# Mutations in a nanobody directed at a GrpB family protein

The surface covered by the binder, a nanobody, lies on a GrpB family protein from Staphylococcaceae. It comprises parts of two helices and the loops near both ends of the target sequence, which may be one domain of the protein. All structures and outcomes here are model predictions, and none comes from experiment.

Target sequence: MEITEHTIFIYQFDHPEIYRHLVVRDYLLEHSEEVKSYSGFKEMLASKYDETREYSKAKKDFVSKLEQRAIEYFSNEMI

Starting nanobody: DVQLQASGGGSVQAGGSLRLSCVASQNVSSFYSVGWYRQVPGSQRERVALIILSRIFYAGSVEGRFTISRDNAKNSIYLQMNNLKPEDSAVYYCRAKYNRLYWGQGTQVTVSS

Folding the sequences together gives this model.
């Protein structure tokens, strides 16, 4: 999965915690199975839901867990 | 490119304290991860203390004795080391990550019994 410059730009202006997304980006660059899992999850949600509160909550929950895995990975990363 | 300069090492008796400093050539708040690692000759570098975003992690052997902090105004990262033990003797390196990993030069800490 490729994070585009437009996606990064939007987060840079809307969220003061932009560096959270950089952690996820770096994690995904090292874990191709996580990229496939995230892409498949988004496709599944898009096929079943329009933009609804349930869709937004499910996406937030998935991304939050992904961020937690990224932080844990980098907290234990060997040099 | 980013440069990190570590200082504050030295010799101290067991039970003593030292404060390590690491000054970055760029704004420290730009890094999503900053931390301190240490290395004893013949071993791999090991994590001592690490800040990732707002989360702080310590090696079990130093928890309660060492404190990592960041001062964005001084563009610096600190490691306060209290109740030092001989096994804390090592070369200490600061590390920062933004677009890649950056390492400072090591500073030697020697703790005598």
């Amino acid at each position: 999965m490729e994070i585009t410059e437009h996606t990064i730009f939007i987060y840079q202006f809307d969220h003061p915690e932009i560096y959270r997304h950089l952690v996820v980006r770096d994690y995904l660059l090292e874990h191709s199975e996580e990229v496939k899992s995230y892409s498949g999850f988004k496709e599944m949600l898009a096929s079943k839901y329009d933009e609804t509160r349930e869709y937004s909550k499910a996406k937030k929950d998935f991304v939050s867990k992904l961020e937690q895995r990224a932080i844990e990975y980098f907290s234990n990363e060997m040099i | 490119d980013v440069q990190l300069q570590a200082s504050g090492g030295g010799s101290v008796q067991a039970g003593g304290s030292l404060r390590l400093s690491c000054v970055a050539s760029q704004n420290v708040s730009s890094f999503y991860s900053v931390g301190w690692y240490r290395q004893v000759p013949g071993s791999q570098r090991e994590r001592v203390a690490l800040i990732i975003l707002s989360r702080i992690f310590y090696a079990g052997s130093v928890e309660g004795r060492f404190t990592i902090s960041r001062d964005n105004a001084k563009n610096s990262i600190y490691l306060q080391m209290n109740n030092l033990k001989p096994e804390d003797s090592a070369v200490y390196y600061c590390r920062a990550k933004y677009n890649r990993l950056y390492w400072g030069q090591g500073t030697q800490v020697t703790v005598s019994s």

Numbering is sequential along each chain and follows no antibody scheme. Every mutation is in the binder, and each variant is built on and compared with the baseline, the best design so far. The first baseline is the starting nanobody, which the model cannot place reliably on the target.

Variant 1. Grafting isoleucine in place of Tyr32 (CDR1) and glutamine in place of Leu50 (CDR2) onto the baseline loosens its predicted grip. Neither design has a reliable placement, so contacts cannot explain the decline.

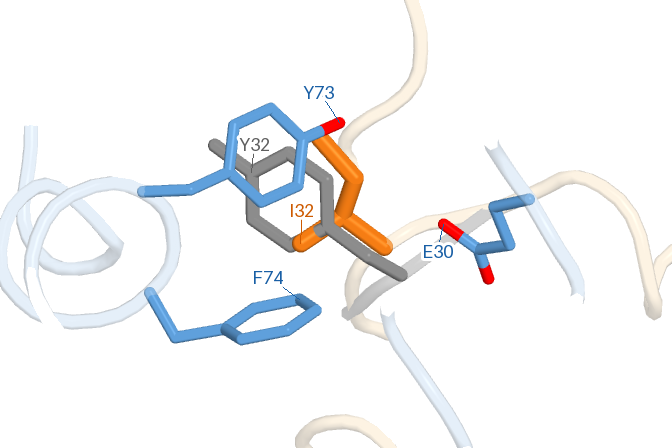
Isoleucine in place of Tyr32 near target Glu30, Tyr73 and Phe74, with the old binder overlaid on the new pose; old side chains are gray, new ones orange and target residues blue. Only one of the repeated predictions is pictured each time, with dashes for its possible hydrogen bonds; the text counts only contacts that most of the models share.

Variant 2. For arginine in place of Ser29, aspartate in place of Tyr32 and aspartate in place of Leu50, the model expects binding to fall. Three charges enter CDR1 and CDR2, and the binding mode remains unresolved.

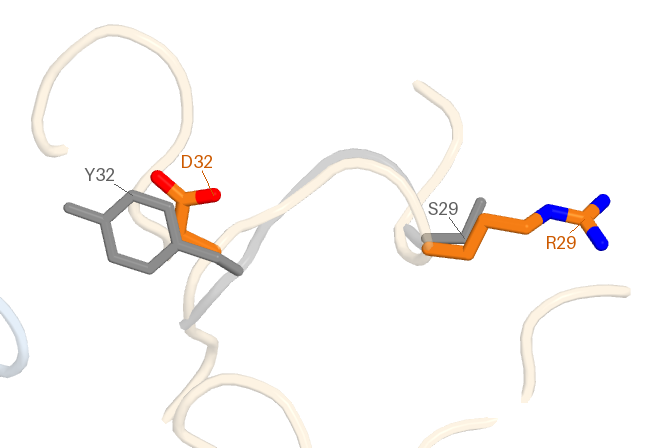
Aspartate in place of Tyr32 and arginine in place of Ser29, overlaid on the new pose, with no target residue close enough to draw.

Variant 3. With tryptophan in place of Ser29, methionine in place of Tyr32 and glutamine in place of Leu50, the predicted strength of binding shrinks. Nonpolar side chains at 29 and 32 do not settle the complex in this combination.

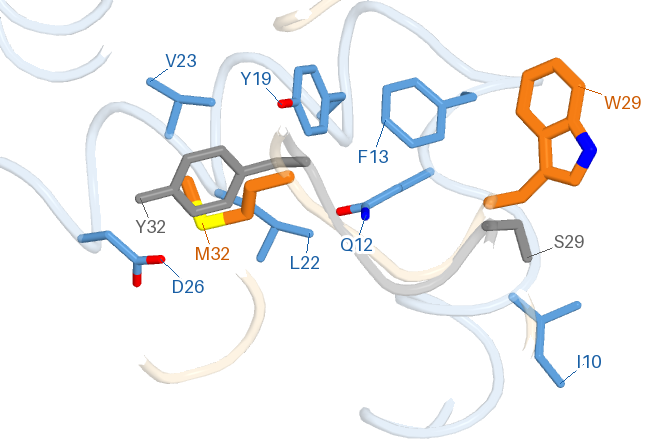
Methionine in place of Tyr32 and tryptophan in place of Ser29, overlaid on the new pose near target Phe13, Tyr19, Leu22 and Asp26.

Variant 4. Consider asparagine in place of Tyr32 and arginine in place of Leu53 (CDR2). The pair hurts predicted binding, again without a dependable pose. Every variant so far removes Tyr32, which suggests that it is useful, although none changes it alone.

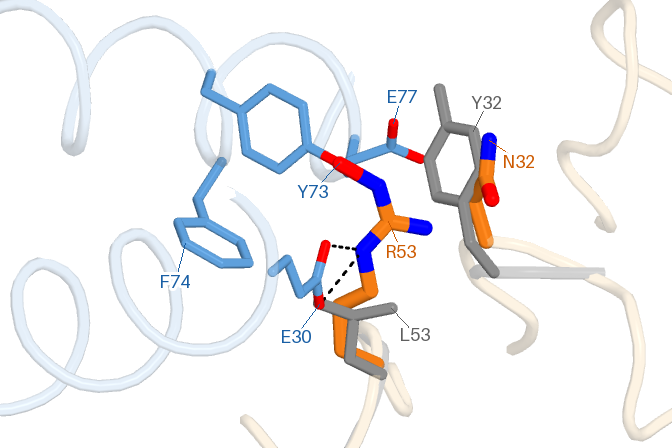
Arginine in place of Leu53 and asparagine in place of Tyr32, overlaid on the new pose with target Glu30, Tyr73, Phe74 and Glu77.

Variant 5. Introducing arginine in place of Ser30 (CDR1) and leucine in place of Ile52 (CDR2) improves the predicted grip. A defined pose emerges, in which Leu52 rests against target Ile71, Phe74 and Ser75, while Arg30 only grazes target Tyr19. Leucine branches farther from the backbone than isoleucine and may fit this largely nonpolar patch better, but the two effects are not separated. Both mutations enter the baseline.

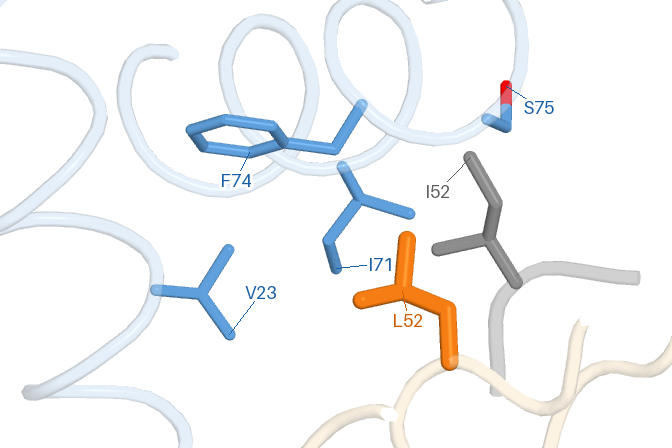
Leucine in place of Ile52 beside target Val23, Ile71, Phe74 and Ser75.

Variant 6. For leucine in place of Asn27 (CDR1), glutamine in place of Leu50 and tryptophan in place of Leu52, the model expects binding to fall sharply. In the baseline, Asn27 lies against target Phe13, Leu50 brushes target Phe74 and Ser75, and Leu52 covers the patch around target Ile71. The variant has no reliable placement, possibly because tryptophan is too large for that patch.

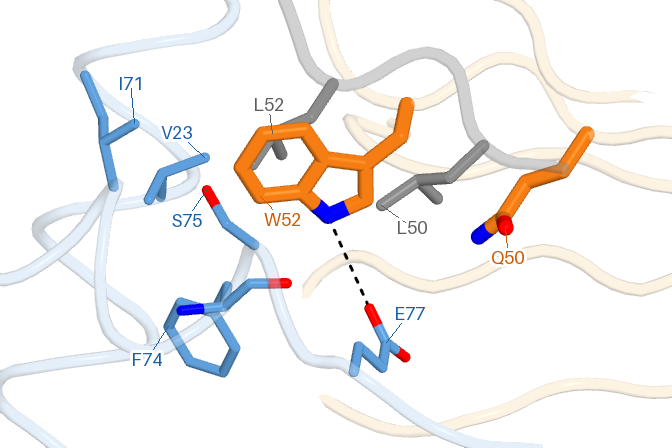
Tryptophan in place of Leu52 and glutamine in place of Leu50 near target Ile71, Phe74, Ser75 and Glu77.

Variant 7. With leucine in place of Asn27 alone, the predicted strength of binding stays about the same. The contact with target Phe13 disappears without a steady replacement, so it appears dispensable. This points to position 50 or 52 as the cause in variant 6. The baseline keeps Asn27.

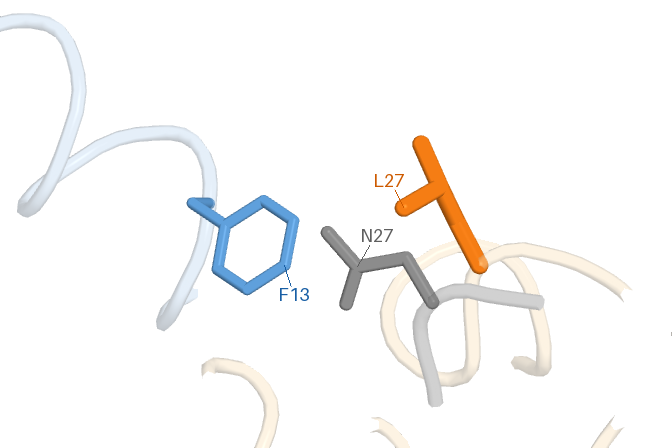
Leucine in place of Asn27, shown with target Phe13.

Variant 8. Next is lysine in place of Leu53. It severely hurts predicted binding. Leu53 nestles among target Glu17, Arg20, Val23 and Ile71, whereas the lysine variant cannot be placed with confidence. A positive charge probably sits poorly between two aliphatic side chains and an arginine.

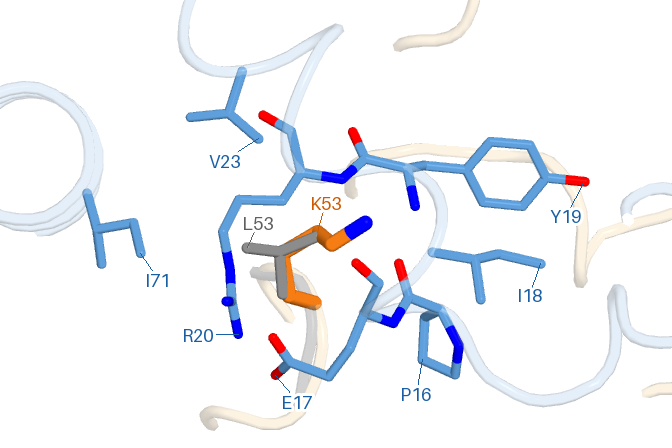
Lysine in place of Leu53, overlaid on the earlier pose among target Glu17, Arg20, Val23 and Ile71.

Variant 9. Grafting tyrosine in place of Leu52 and asparagine in place of Phe57 (CDR2) onto the baseline loosens its predicted grip. Both original residues lean on target Ser75, with Leu52 also reaching target Ile71 and Phe74, and the pose becomes uncertain without them. Aromatic bulk at 52 is again suspect, although losing the ring at 57 could equally be responsible.

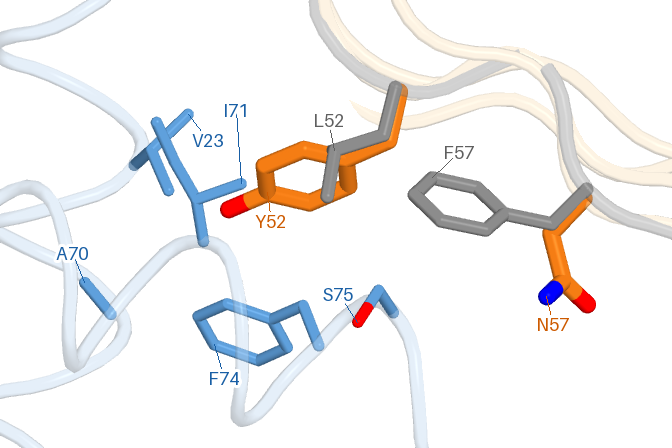
Tyrosine in place of Leu52 and asparagine in place of Phe57, overlaid on the earlier pose near target Ile71, Phe74 and Ser75.

Variant 10. For phenylalanine in place of Lys97 (CDR3), the model expects binding to fall steeply. Lys97 makes only glancing contact with target Asp26 and Phe74, too little to explain why the variant loses its defined pose. Its positive charge may matter near the target's acidic residues, or the rigid ring may not fit.

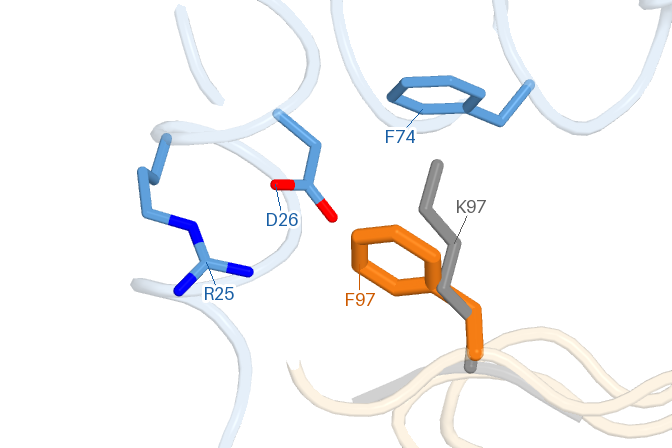
Phenylalanine in place of Lys97, overlaid on the earlier pose near target Arg25, Asp26 and Phe74.

Variant 11. With phenylalanine in place of Leu53, leucine in place of Arg55 (CDR2) and tyrosine in place of Arg95 (CDR3), the predicted strength of binding shrinks greatly. In the baseline, Leu53 and Arg55 both meet target Ile71, and Arg95 forms a salt bridge with target Glu77. No dependable pose survives. Crowding at 53 and loss of the charge pair are both plausible causes.

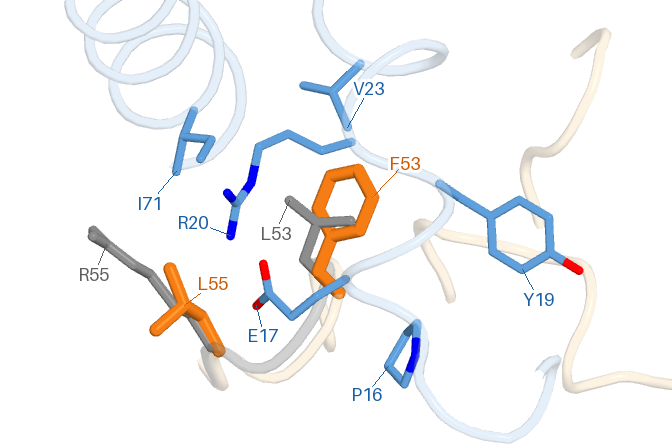
Phenylalanine in place of Leu53 and leucine in place of Arg55, overlaid on the earlier pose near target Tyr19, Arg20, Val23 and Ile71.

Variant 12. Consider glycine in place of Leu50 and leucine in place of Arg55. The pair hurts predicted binding and leaves the placement uncertain. Glycine removes a side chain that skims target Phe74 and Ser75 and may make CDR2 more flexible, while leucine replaces the long arginine lying along target Ile71. Neither effect is isolated.

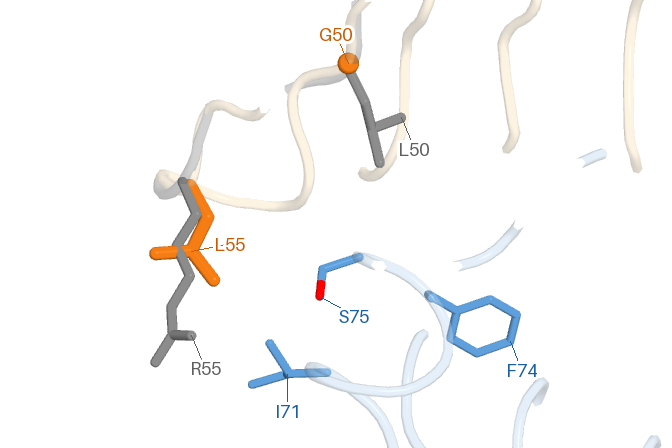
Leucine in place of Arg55 and glycine in place of Leu50 near target Ile71, Phe74 and Ser75.

Variant 13. Introducing valine in place of Leu53 improves the predicted grip. Valine retains target Arg20, Val23 and Ile71 and exchanges target Glu17 for Tyr19. Binder Ser54 loses its hydrogen bonds and packing with Glu17, but target Tyr19 gains hydrogen bonds from the binder's Ser29 backbone and framework Arg70, along with packing from binder Tyr32. The shorter nonpolar side chain may let the binder settle closer around Tyr19. Val53 is carried forward.

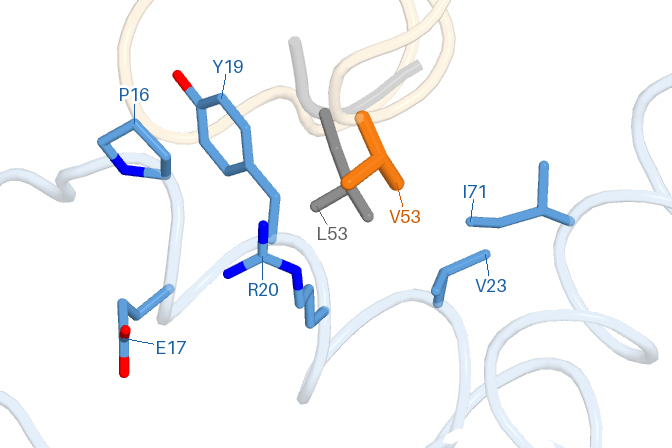
Valine in place of Leu53 among target Glu17, Tyr19, Arg20, Val23 and Ile71.

Variant 14. For leucine in place of Asn27 and threonine in place of Ser29, the model expects binding to hold. Position 27 has no steady contact in either design. Thr29 adds a contact with target Asp14 and keeps the hydrogen bond to target Tyr19, which uses the binder's backbone and needs no particular side chain. Neither mutation is retained.

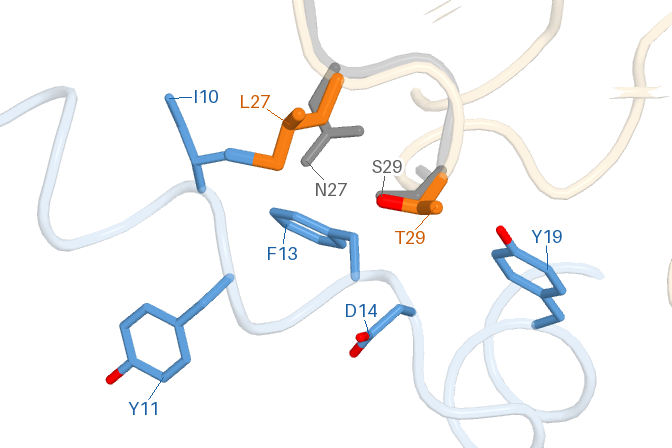
Threonine in place of Ser29 and leucine in place of Asn27 near target Phe13, Asp14 and Tyr19.

Variant 15. With glutamate in place of Ser54 (CDR2) and tyrosine in place of Phe57, the predicted strength of binding grows. Ser54 has no steady partner, whereas Glu54 lightly contacts target Ile8, Ile10 and Arg20, and Tyr57 keeps a ring against target Ser75. A negative charge near Arg20 is plausibly favorable, but the pose also shifts, and neither mutation can be credited alone. Both join the baseline.

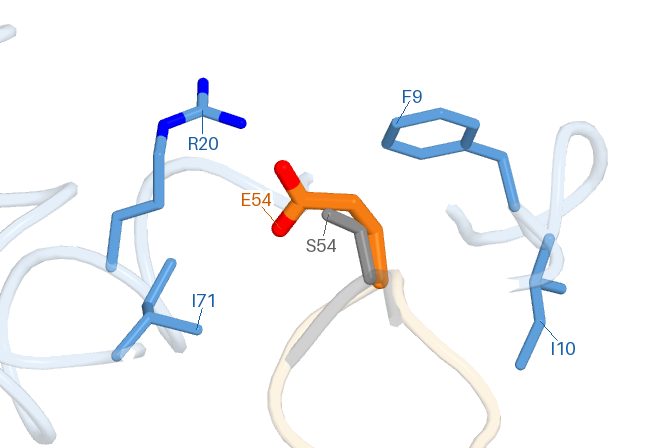
Glutamate in place of Ser54 near target Phe9, Ile10, Arg20 and Ile71, with the old binder overlaid on the new pose.

Variant 16. Next come leucine in place of Val53, phenylalanine in place of Tyr57 and arginine in place of Lys97. Together they greatly hurt predicted binding. Lys97 by now pairs with target Glu77; Arg97 keeps that salt bridge, adds one to target Glu30 and meets target Phe74. Phe57 stays against target Ser75, and Arg95 gains contact with target Ile79. However, the pose shifts and position 53 loses target Arg20. Binder Arg55 and Arg70 lose hydrogen bonds to target Gln68 and Tyr19, respectively, and binder Leu101 leaves Ile79. The longer residue at 53 may displace the binder, consistent with variant 13.

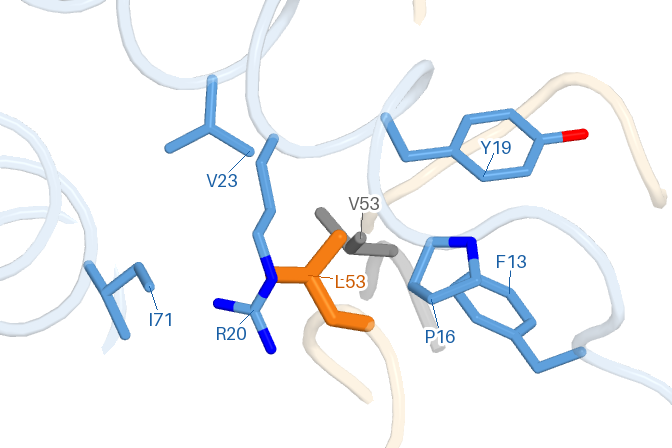
Leucine in place of Val53 near target Tyr19, Arg20, Val23 and Ile71.

Variant 17. Grafting phenylalanine in place of Ser29, valine in place of Ile51 (CDR2) and arginine in place of Lys97 onto the baseline leaves its predicted grip essentially unchanged. Position 29 keeps its backbone bond to target Tyr19, and position 51 has no steady contact before or after. Arg97 preserves the salt bridge to target Glu77 and adds target Phe74, while Leu101 loses target Ile79. Arginine thus seems tolerated, which directs suspicion in variant 16 toward positions 53 and 57. The baseline stands.

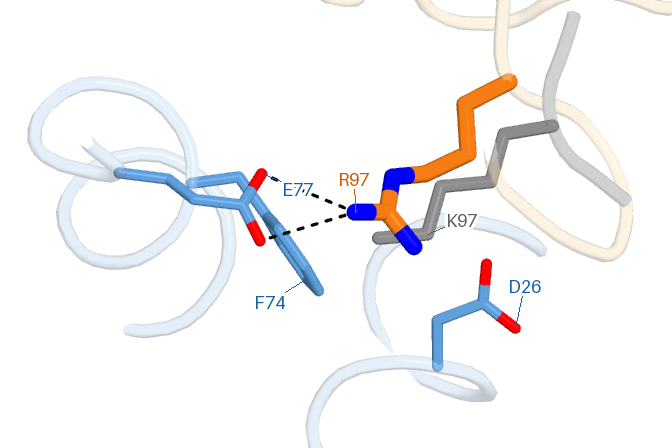
Arginine in place of Lys97 with target Asp26, Phe74 and Glu77.

Variant 18. For lysine in place of Tyr32 and tryptophan in place of Glu54, the model expects binding to fall sharply. Tyr32 spreads across target Tyr19, Leu22, Val23 and Asp26 and hydrogen-bonds to Asp26, a combination lysine is unlikely to reproduce. Tryptophan replaces the acid near target Arg20 with a bulky ring. Either change could account for the loss of a reliable pose.

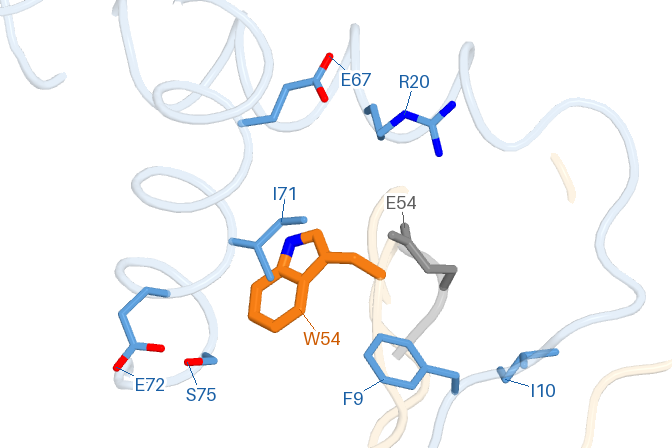
Tryptophan in place of Glu54, overlaid on the earlier pose near target Phe9, Ile10, Arg20 and Ile71.

Variant 19. With leucine in place of Val28 (CDR1), serine in place of Tyr98 and glycine in place of Asn99 (both CDR3), the predicted strength of binding grows. Tyr98 lies against target Leu22 and bonds to target Arg25 through the backbone; Ser98 gives up the packing but still hydrogen-bonds to Arg25. Asn99 only grazes Arg25, whereas Gly99 forms a backbone hydrogen bond to target Asp26. Framework Asn72 gains a bond to target Tyr19, and position 28 remains without steady contact. Smaller residues may let CDR3 approach the helix more closely, though no mutation is isolated. All three are kept.

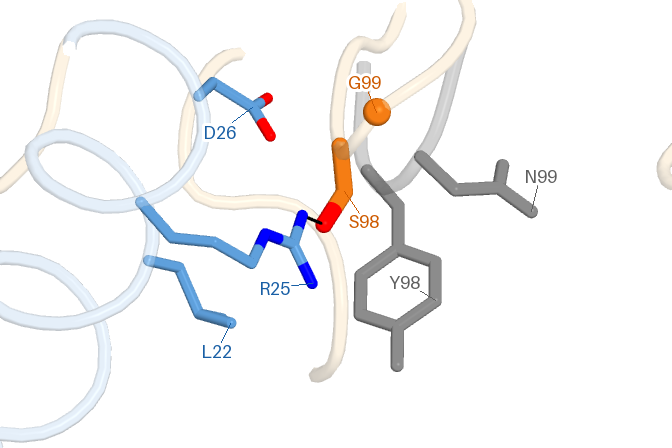
Serine in place of Tyr98 and glycine in place of Asn99 beside target Leu22, Arg25 and Asp26.

Variant 19 is the best design overall, carrying Leu28, Arg30, Leu52, Val53, Glu54, Tyr57, Ser98 and Gly99. It is predicted to bind far better than the starting nanobody, with moderate confidence in the modelled interface.

Final nanobody: DVQLQASGGGSVQAGGSLRLSCVASQNLSRFYSVGWYRQVPGSQRERVALILVERIYYAGSVEGRFTISRDNAKNSIYLQMNNLKPEDSAVYYCRAKSGRLYWGQGTQVTVSS

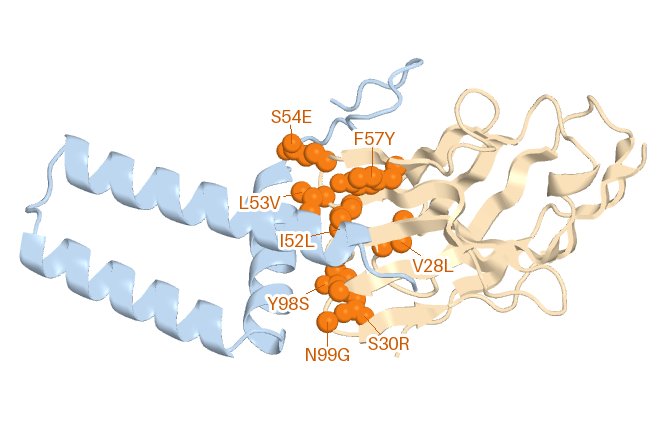
The final complex, with the target pale blue, the binder pale orange and side chains that differ from the start as orange spheres.

On this target, the predictions favor aliphatic residues over the patch formed by Tyr19, Val23, Ile71 and Phe74: leucine at binder position 52 and the compact valine at 53. Binder Tyr32 extends the coverage and bonds to target Asp26, and a ring at binder position 57 lies against target Ser75. Target Tyr19 also takes hydrogen bonds from the binder's Ser29 backbone, Arg70 and Asn72.

Around this center, the predictions favor complementary charges and backbone pairing. In the final model, binder Glu54 forms a salt bridge with target Arg20, and binder Arg95 and Lys97 both pair with target Glu77. The backbones of binder Glu54 and Ile56 bond to those of target Tyr11 and Phe9, while small residues at binder positions 98 and 99 bond to target Arg25 and Asp26.

In the binder, the predictions most clearly disfavor lysine at 53 and phenylalanine at 97, each tested alone. Aromatics at 52 or 53, and replacement of Tyr32, Leu50, Arg55 or Arg95, also accompany weaker predicted binding, but only in combination with other mutations. Position 27 appears tolerant, as does position 29 for uncharged side chains once the pose is established.